The site on this DUF1840 domain-containing protein posed a mixed chemical problem. Its strands offered nonpolar side chains and backbone groups for hydrogen bonding, while the neighbouring helices carried both positive and negative charges. An antibody Fv had to cover the greasy surface without burying polar groups that lacked a partner. All structures and binding effects described here were computed, and none was measured.

Target sequence: MAALVHFESRIGNLIMFRHHATQLLKIMGLSGEVPSAILPDEISVALSRAREHPSLKDSLKDENKPTNNDNNIDLNTRAKPLFDLLERAKSRNCEVMWR

Starting Fv: VH: EVQLQESGPGLVKPGGSLSLSCAASGFTFSDYAMSWVRQTPERGLEWVAYISDDGDEKYAPSTVKGRFTVSRDNAKNTLYLQMNSLTSEDTAVYYCAAIGSEAGFAFDYWGQGTLVTVSS VL: DIQMTQSPASLSASVGDRVTITCRASENIYELLAWYQQKPGKSPKLLVYNADRLEEGVPSRFSGSGSGTDFSLTISSLQPEDFATYYCQHTLSLPSTFGSGTKLEIK

Here is the predicted structure of the unmutated complex.
Amino acid sequence: MAALVHFESRIGNLIMFRHHATQLLKIMGLSGEVPSAILPDEISVALSRAREHPSLKDSLKDENKPTNNDNNIDLNTRAKPLFDLLERAKSRNCEVMWR
Amino acid sequence: EVQLQESGPGLVKPGGSLSLSCAASGFTFSDYAMSWVRQTPERGLEWVAYISDDGDEKYAPSTVKGRFTVSRDNAKNTLYLQMNSLTSEDTAVYYCAAIGSEAGFAFDYWGQGTLVTVSS
Amino acid sequence: DIQMTQSPASLSASVGDRVTITCRASENIYELLAWYQQKPGKSPKLLVYNADRLEEGVPSRFSGSGSGTDFSLTISSLQPEDFATYYCQHTLSLPSTFGSGTKLEIK
């Protein structure tokens, strides 16, 4: 599905496809419901859960395996801007919301 | 074979309106998000509209927001662009384009383009 | 908006040459960059997405690389059919923007 999720914060915005957004939110231990939000003091735990999750493997280990792991490579690529937005929101004590 | 065919060229005076259409065939149109992209020699390529596969989510950049409205009819396999309050800066070749899920916001299929001229 | 700067604006090369075209983003776009080829009178054609992933059907002489703000497209052995203009596009978010293009002329 090509529906969009708009992540919004005072320090930045990010739009991504819903399937990437909901996968990343669930990997962070959140419900994946839209609309929702995360408070700055919740961000550290969410990012720790996501970075420890098996779905976010370092794609550079297997640069010549384009098959069964293509969804993980796409997810890892999309995770970087979202995690960066969340890190910046945490450091600036701002919430991030999405719709 | 995938085909996207824009409506024929259009000429309109400043302040006027024009509707474009794009007929799709050779793929399941209702599975694809669609966009309009325009091109001039001076400004190159510019994304001007996005619409989700079911038509419920739309997006336009600030340069055309409020003046351009994208829509689709999945039963007719047709994408539309309504352009209002046109100025000479809207003169361009307009392409319809399909967005593949794996390429992110990149465009897998493109139409051949149609020229829109806004001139007095 | 993220500005995409391509260089060179035009380039002449001979069949068989190795050609590299560059693209710079005004801010970090990670690996979220696509490359297009456009021949005169035709619409753009997607070559590369996510910086280094070749679209199906694209000849293996094309390759993309880069991350962050600096990206390149390389043609390892230039063929006559590679005469075209090449555009980069960031695919980080909406609105998406394109580079101004690099026109490749074959000697």
């Amino acid at each position: 599905m090509a529906a969009l999720v708009h992540f919004e914060s005072r320090i930045g915005n990010l739009i991504m496809f819903r399937h990437h957004a909901t996968q990343l939110l669930k990997i962070m231990g959140l419900s994946g419901e839209v609309p929702s939000a995360i408070l700055p003091d919740e961000i550290s735990v969410a990012l720790s859960r996501a970075r420890e999750h098996p779905s976010l493997k370092d794609s550079l280990k297997d640069e010549n395996k384009p098959t069964n792991n293509d969804n993980n490579i796409d997810l890892n690529t999309r995770a970087k801007p979202l995690f960066d937005l969340l890190e910046r929101a945490k450091s600036r004590n701002c919430e991030v919301m999405w719709r | 074979e995938v085909q996207l065919q824009e409506s024929g060229p259009g000429l309109v005076k400043p302040g006027g309106s024009l509707s474009l259409s794009c007929a799709a065939s050779g793929f399941t149109f209702s599975d694809y998000a669609m966009s309009w992209v325009r091109q001039t020699p001076e400004r190159g390529l510019e994304w001007v509209a996005y619409i989700s596969d079911d038509g419920d989510e739309k997006y336009a950049p600030s340069t055309v927001k409020g003046r351009f409205t994208v829509s689709r009819d999945n039963a007719k396999n047709t994408l539309y662009l309504q352009m209002n309050s046109l100025t000479s800066e809207d003169t361009a070749v307009y392409y319809c384009a399909a967005i593949g899920s794996e390429a992110g916001f990149a465009f897998d299929y493109w139409g051949q383009g149609t020229l829109v001229t806004v001139s007095s | 908006d993220i500005q995409m700067t391509q260089s060179p604006a035009s380039l002449s090369a001979s069949v068989g040459d190795r050609v590299t075209i560059t693209c710079r983003a005004s801010e970090n776009i990670y690996e979220l960059l696509a490359w297009y080829q456009q021949k005169p009178g035709k619409s753009p054609k997607l070559l590369v997405y996510n910086a280094d992933r070749l679209e199906e059907g694209v000849p293996s002489r094309f390759s993309g690389s880069g991350s962050g703000t600096d990206f390149s497209l390389t043609i390892s052995s230039l063929q006559p059919e590679d005469f075209a203009t090449y555009y980069c596009q960031h695919t980080l978010s909406l609105p998406s923007t394109f580079g101004s293009g690099t026109k490749l002329e074959i000697k």

Residues were numbered sequentially along each chain, not by an antibody convention. At the start, heavy-chain Y50, E57, Y59 and F105 lay against the strands around target L4, I15 and F17. Light-chain Y30, E31 and L32 faced the helix spanning target T77 to D84, and light-chain L92 touched both regions. Each step was compared with the baseline, the best design up to that point.

Light-chain L32->Y/L92->P made the modelled interaction much weaker. L32, in CDR-L1, had rested against target T77, R78 and P81, while L92, in CDR-L3, had contacted target L14 and P81 and hydrogen-bonded to R78 through its backbone. The variant could not be placed on the target reliably. Tyrosine may have crowded the helix, or proline may have distorted the loop.

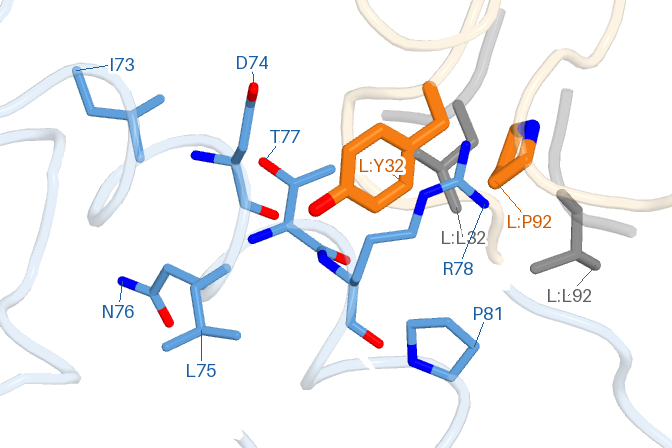
Light-chain L32->Y/L92->P is overlaid on the earlier pose near target T77, R78 and P81, with old side chains gray, new ones orange and target residues blue. In every panel, a dashed line is a polar contact in that particular model; the discussion ignores those that don't recur across predictions.

Heavy-chain A33->I/light-chain S93->T was expected to be a stronger binder and became the baseline. The CDR-H1 alanine had only grazed target A2, whereas isoleucine reached target L4 and F17, a plausible hydrophobic gain. Threonine kept serine's hydrogen bond to the target I15 backbone. Some contacts were lost elsewhere, and heavy-chain E102 came close to the similarly charged target D74. Neither mutation could be credited alone.

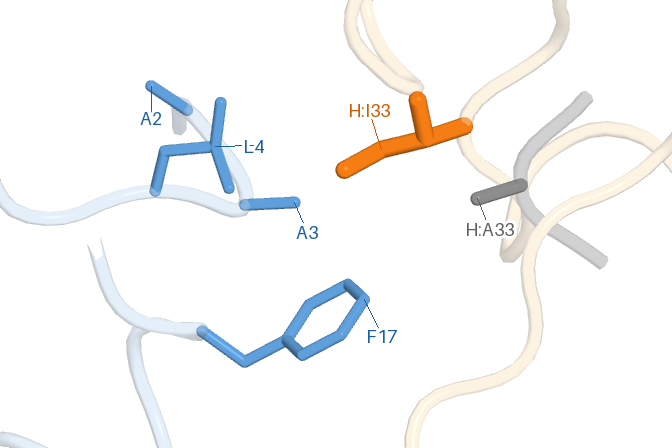
Heavy-chain A33->I is shown with target A2, L4 and F17.

With heavy-chain D54->V/light-chain L32->S/T93->Y, the modelled interaction weakened, and the baseline stood. Valine in CDR-H2 could not replace aspartate's hydrogen bond to the target A2 backbone. Serine only brushed the helix where leucine had covered target T77 and P81, and tyrosine lost the bond to target I15. Any of these losses could have contributed.

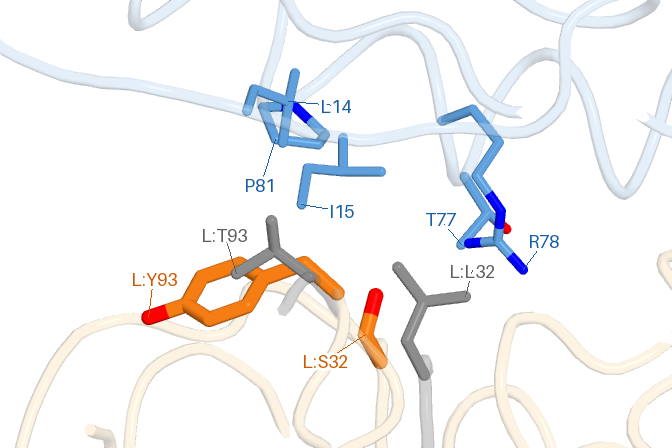
Light-chain L32->S/T93->Y is shown with target I15, T77 and P81.

Heavy-chain I99->S/S101->E/light-chain R53->F left predicted binding about the same and was not kept. In CDR-H3, position 99 remained at the fringe of target F17, while E101 kept its F17 contact and added a hydrogen bond to target H19. In CDR-L2, phenylalanine settled against target I73, which arginine had scarcely reached. The added contacts brought no evident net benefit.

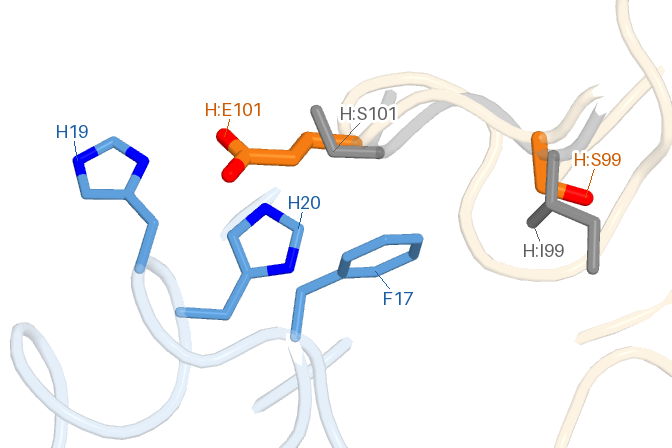
Heavy-chain I99->S/S101->E is shown with target F17, H19 and H20.

A much weaker modelled interaction followed heavy-chain I33->L/light-chain L92->P. I33 had lain against target L4 and F17, and L92 against target P81, but no dependable complex emerged for the variant. Proline at 92 was shared with the first step, which cast suspicion on its rigid ring and missing backbone NH, although it was never tested alone.

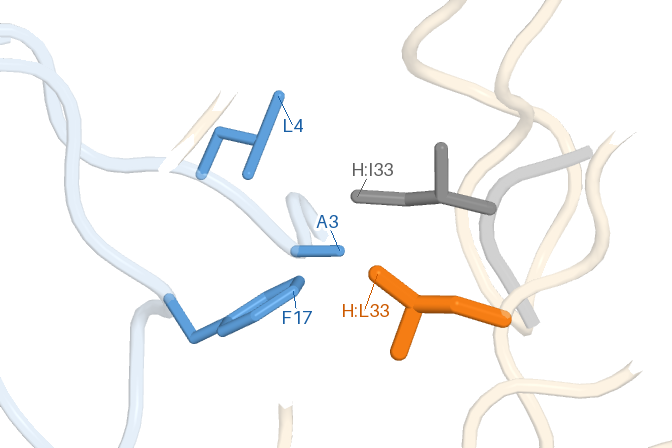
Heavy-chain I33->L is shown with target A3, L4 and F17.

Heavy-chain I33->A/S101->T/light-chain T91->S strengthened the modelled interaction and was carried forward. The restored alanine gave up close packing on target L4 and F17, but threonine reached target A2 as well as F17. Light-chain S91 lightly touched target I15, where threonine had made no lasting contact. Heavy-chain Y50, S52 and D53 gained contacts with target A2 and A3, including a bond between the D53 and A2 backbones, while light-chain L32 loosened from the helix. A closer fit to the target's N-terminus seemed to outweigh the lost packing.

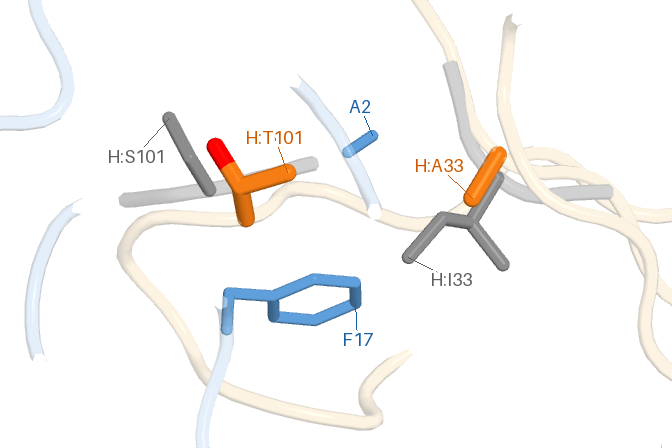
Heavy-chain I33->A/S101->T is shown with target A2 and F17, with the old binder overlaid on the new pose.

Heavy-chain F105->L/light-chain Y30->T was expected to be a far weaker binder. F105, in CDR-H3, had covered target L4 and I15. Y30, in CDR-L1, had lain across target K80, P81 and D84 and hydrogen-bonded to D84. The variant's position was uncertain, perhaps because both regions of the interface lost an aromatic ring at once.

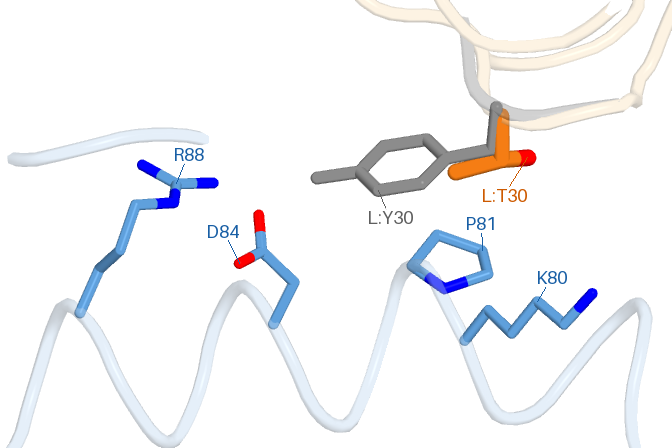
Light-chain Y30->T is overlaid on the earlier pose near target K80, P81 and D84.

After heavy-chain Y59->N/light-chain Y30->N, the modelled interaction was much weaker. Y59, in CDR-H2, had contacted target L4 and H6 and hydrogen-bonded to H6, whereas asparagine scarcely reached the histidine. N30 retained the target P81 contact and the D84 hydrogen bond but no longer packed against K80 or D84. A small amide apparently could not replace the broad surface of tyrosine at one or both positions.

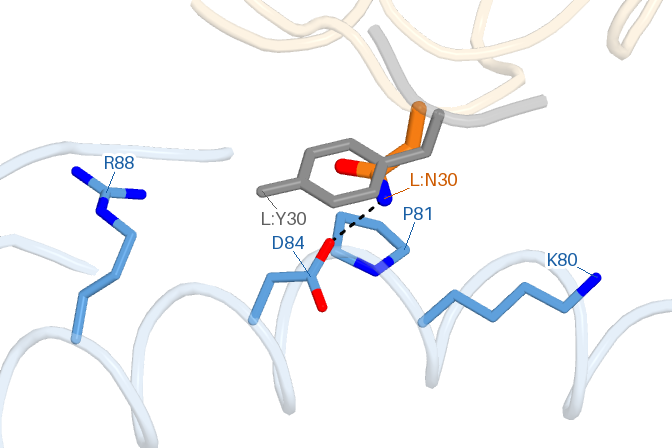
Light-chain Y30->N is shown with target K80, P81 and D84.

Heavy-chain D108->A, on its own, greatly weakened the modelled interaction. Neither residue made a lasting target contact, so direct contacts did not explain the result. Aspartate at the base of CDR-H3 often helps to set the loop's shape, and an indirect effect would fit the accompanying loss of heavy-chain Y59's hold on target L4 and H6.

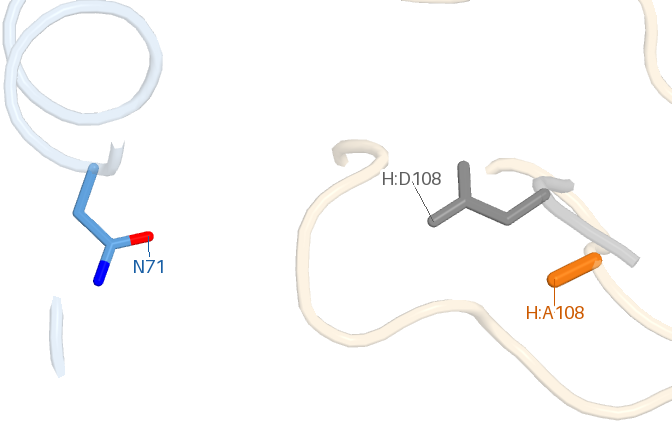
Heavy-chain D108->A is shown with target N71.

Heavy-chain Y50->M/E102->M/light-chain Y49->A yielded a design expected to bind more weakly. M50, in CDR-H2, still touched target L4 but lost tyrosine's F17 contact and its hydrogen bond to the A2 backbone. Heavy-chain D53 and T101 also lost contacts with the target's N-terminus. Position 102 stayed peripheral, and framework position 49 had no persistent target contact either way. Y50 was therefore the likeliest cause, though it was not isolated.

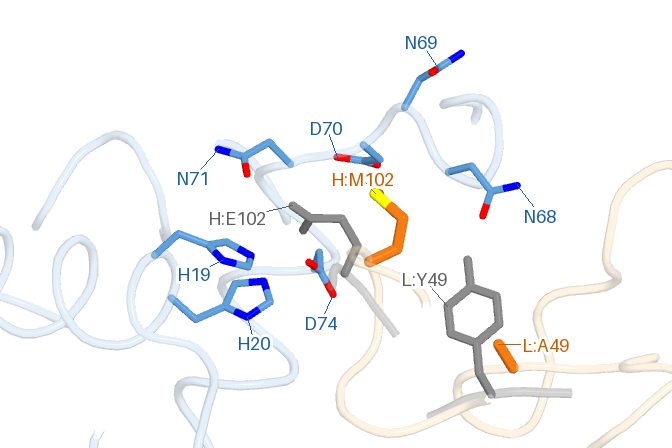
Heavy-chain E102->M/light-chain Y49->A is shown with target H20, D70 and D74.

The modelled interaction became much weaker with heavy-chain F105->P/light-chain T93->V. Proline still contacted target L4 and I15, and valine, like threonine in this baseline, contacted target N13, so the local contacts offered little explanation. Heavy-chain Y50, S52 and D53, however, lost contacts with target M1, A2 and A3. Proline may have reshaped CDR-H3, or the missing ring or hydroxyl may have loosened the fit.

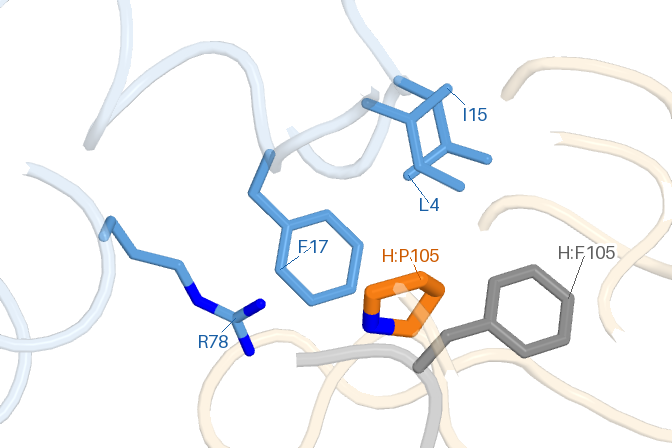
Heavy-chain F105->P is shown with target L4, I15 and F17.

Light-chain L92->I was expected to be a weaker binder. Isoleucine preserved the backbone hydrogen bond with target I15 but lost leucine's packing against target L14 and P81, and several heavy-chain contacts slipped too. Because the two side chains are isomers, shape probably mattered: branching nearer the backbone seemed to spoil the fit between strand and helix.

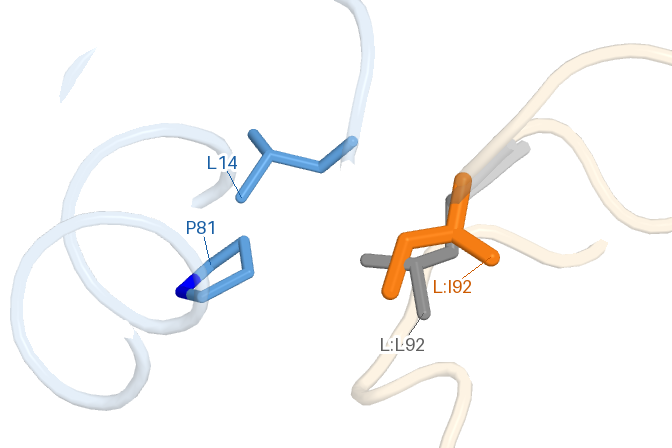
Light-chain L92->I is shown with target L14 and P81.

Light-chain L32->N weakened the modelled interaction sharply. Leucine had made only light contact with target T77, R78 and P81 in this baseline, yet the variant had no reliable bound arrangement. Asparagine is similar in size but polar, and may have been costly to bury there. Together with the tyrosine and serine variants, this suggested a preference for a medium-sized aliphatic side chain.

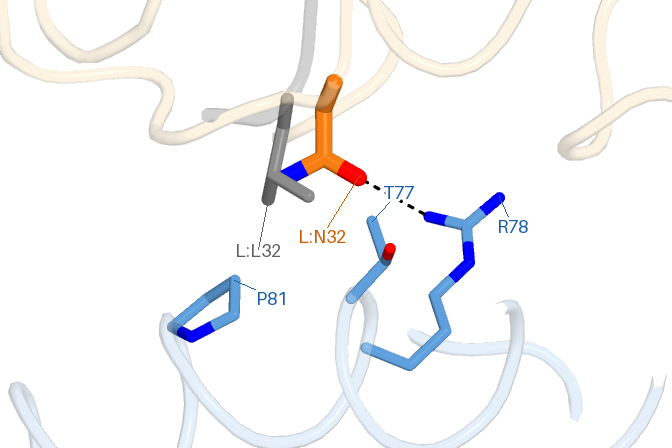
Light-chain L32->N is shown with target T77, R78 and P81.

Heavy-chain E57->Q made the modelled interaction stronger and set a new baseline. Glutamine kept this CDR-H2 position's hydrogen bond to the target L4 backbone and added packing against target A3 and L4. Heavy-chain Y50 moved its hydrogen bond from the target A2 backbone to that of L4. A neutral amide costs less to remove from water than a carboxylate, which probably allowed it to sit closer to these nonpolar residues.

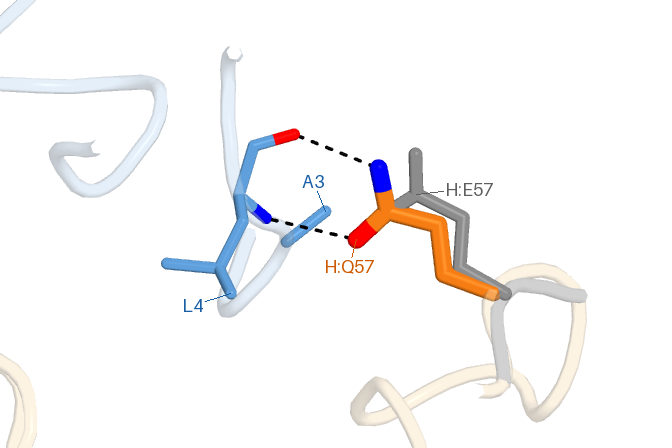
Heavy-chain E57->Q is shown with target A3 and L4, with the old binder overlaid on the new pose.

For heavy-chain S52->F/light-chain Y30->L, the prediction was a much weaker binder. S52, in CDR-H2, had sat against target A3, and Y30 had spanned target K80, P81 and D84. No trustworthy complex was obtained. Phenylalanine may have been too large beside the N-terminus, while leucine lacked both tyrosine's flat ring and its hydroxyl for D84.

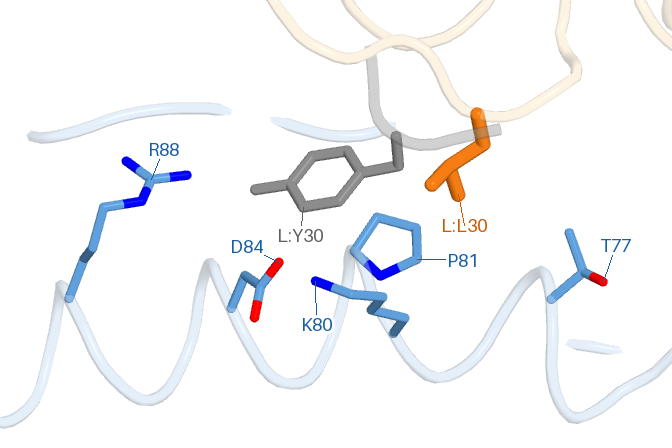
Light-chain Y30->L is shown with target K80, P81 and D84.

Light-chain T93->F left the modelled interaction far weaker. Threonine had rested against target N13, whereas phenylalanine found no stable partner. Heavy-chain Y50 and S52 also lost contacts with target F17 and A3, suggesting a wider shift. Like tyrosine earlier, the ring appeared too bulky for this position.

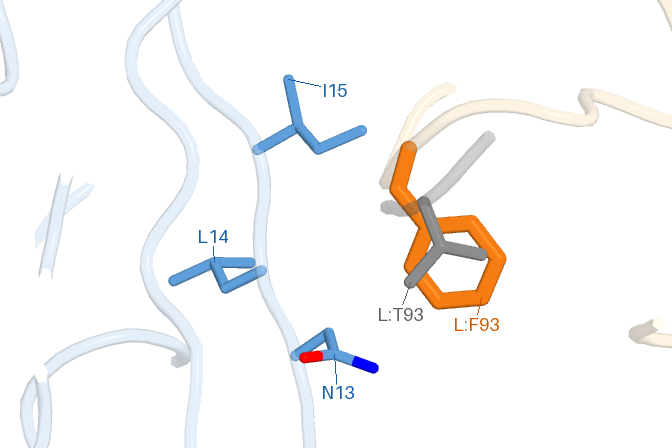
Light-chain T93->F is shown with target N13, L14 and I15.

The best design overall came from the heavy-chain E57->Q step and was expected to be a far stronger binder than the starting Fv. It carried heavy-chain E57->Q/S101->T and light-chain T91->S/S93->T, with heavy-chain position 33 back at alanine.

Final Fv: VH: EVQLQESGPGLVKPGGSLSLSCAASGFTFSDYAMSWVRQTPERGLEWVAYISDDGDQKYAPSTVKGRFTVSRDNAKNTLYLQMNSLTSEDTAVYYCAAIGTEAGFAFDYWGQGTLVTVSS VL: DIQMTQSPASLSASVGDRVTITCRASENIYELLAWYQQKPGKSPKLLVYNADRLEEGVPSRFSGSGSGTDFSLTISSLQPEDFATYYCQHSLTLPSTFGSGTKLEIK

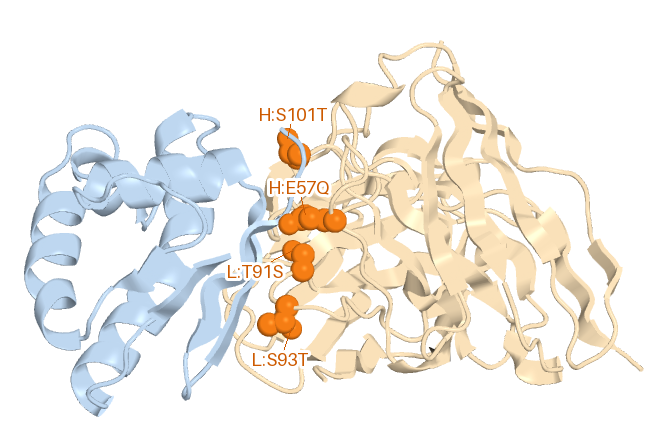
The final complex is shown with the target pale blue, the binder pale orange and the side chains that differ from the start as orange spheres.

Taken together, the predictions favored a binder that held the target's N-terminus, strands and helix at once. Aromatic heavy-chain Y50, Y59 and F105 covered target L4, H6, I15 and F17. Small heavy-chain A33, S52 and T101 fitted around target A2 and A3, while heavy-chain D53 and a neutral Q57 hydrogen-bonded to the target backbone. On the helical side, the models favored light-chain Y30 across target K80, P81 and D84, leucine at light-chain 32 and 92, and a small residue such as threonine at light-chain 93. Light-chain E31 and R53 paired with the opposite charges of target K80 and D74.

The clearest changes to avoid, each tested alone, were asparagine at light-chain 32, isoleucine at light-chain 92, phenylalanine at light-chain 93 and alanine in place of heavy-chain D108. The predictions also disfavored proline at light-chain 92 or heavy-chain 105, bulk at heavy-chain 52 and loss of the interface aromatics, although that evidence came only from combined mutations.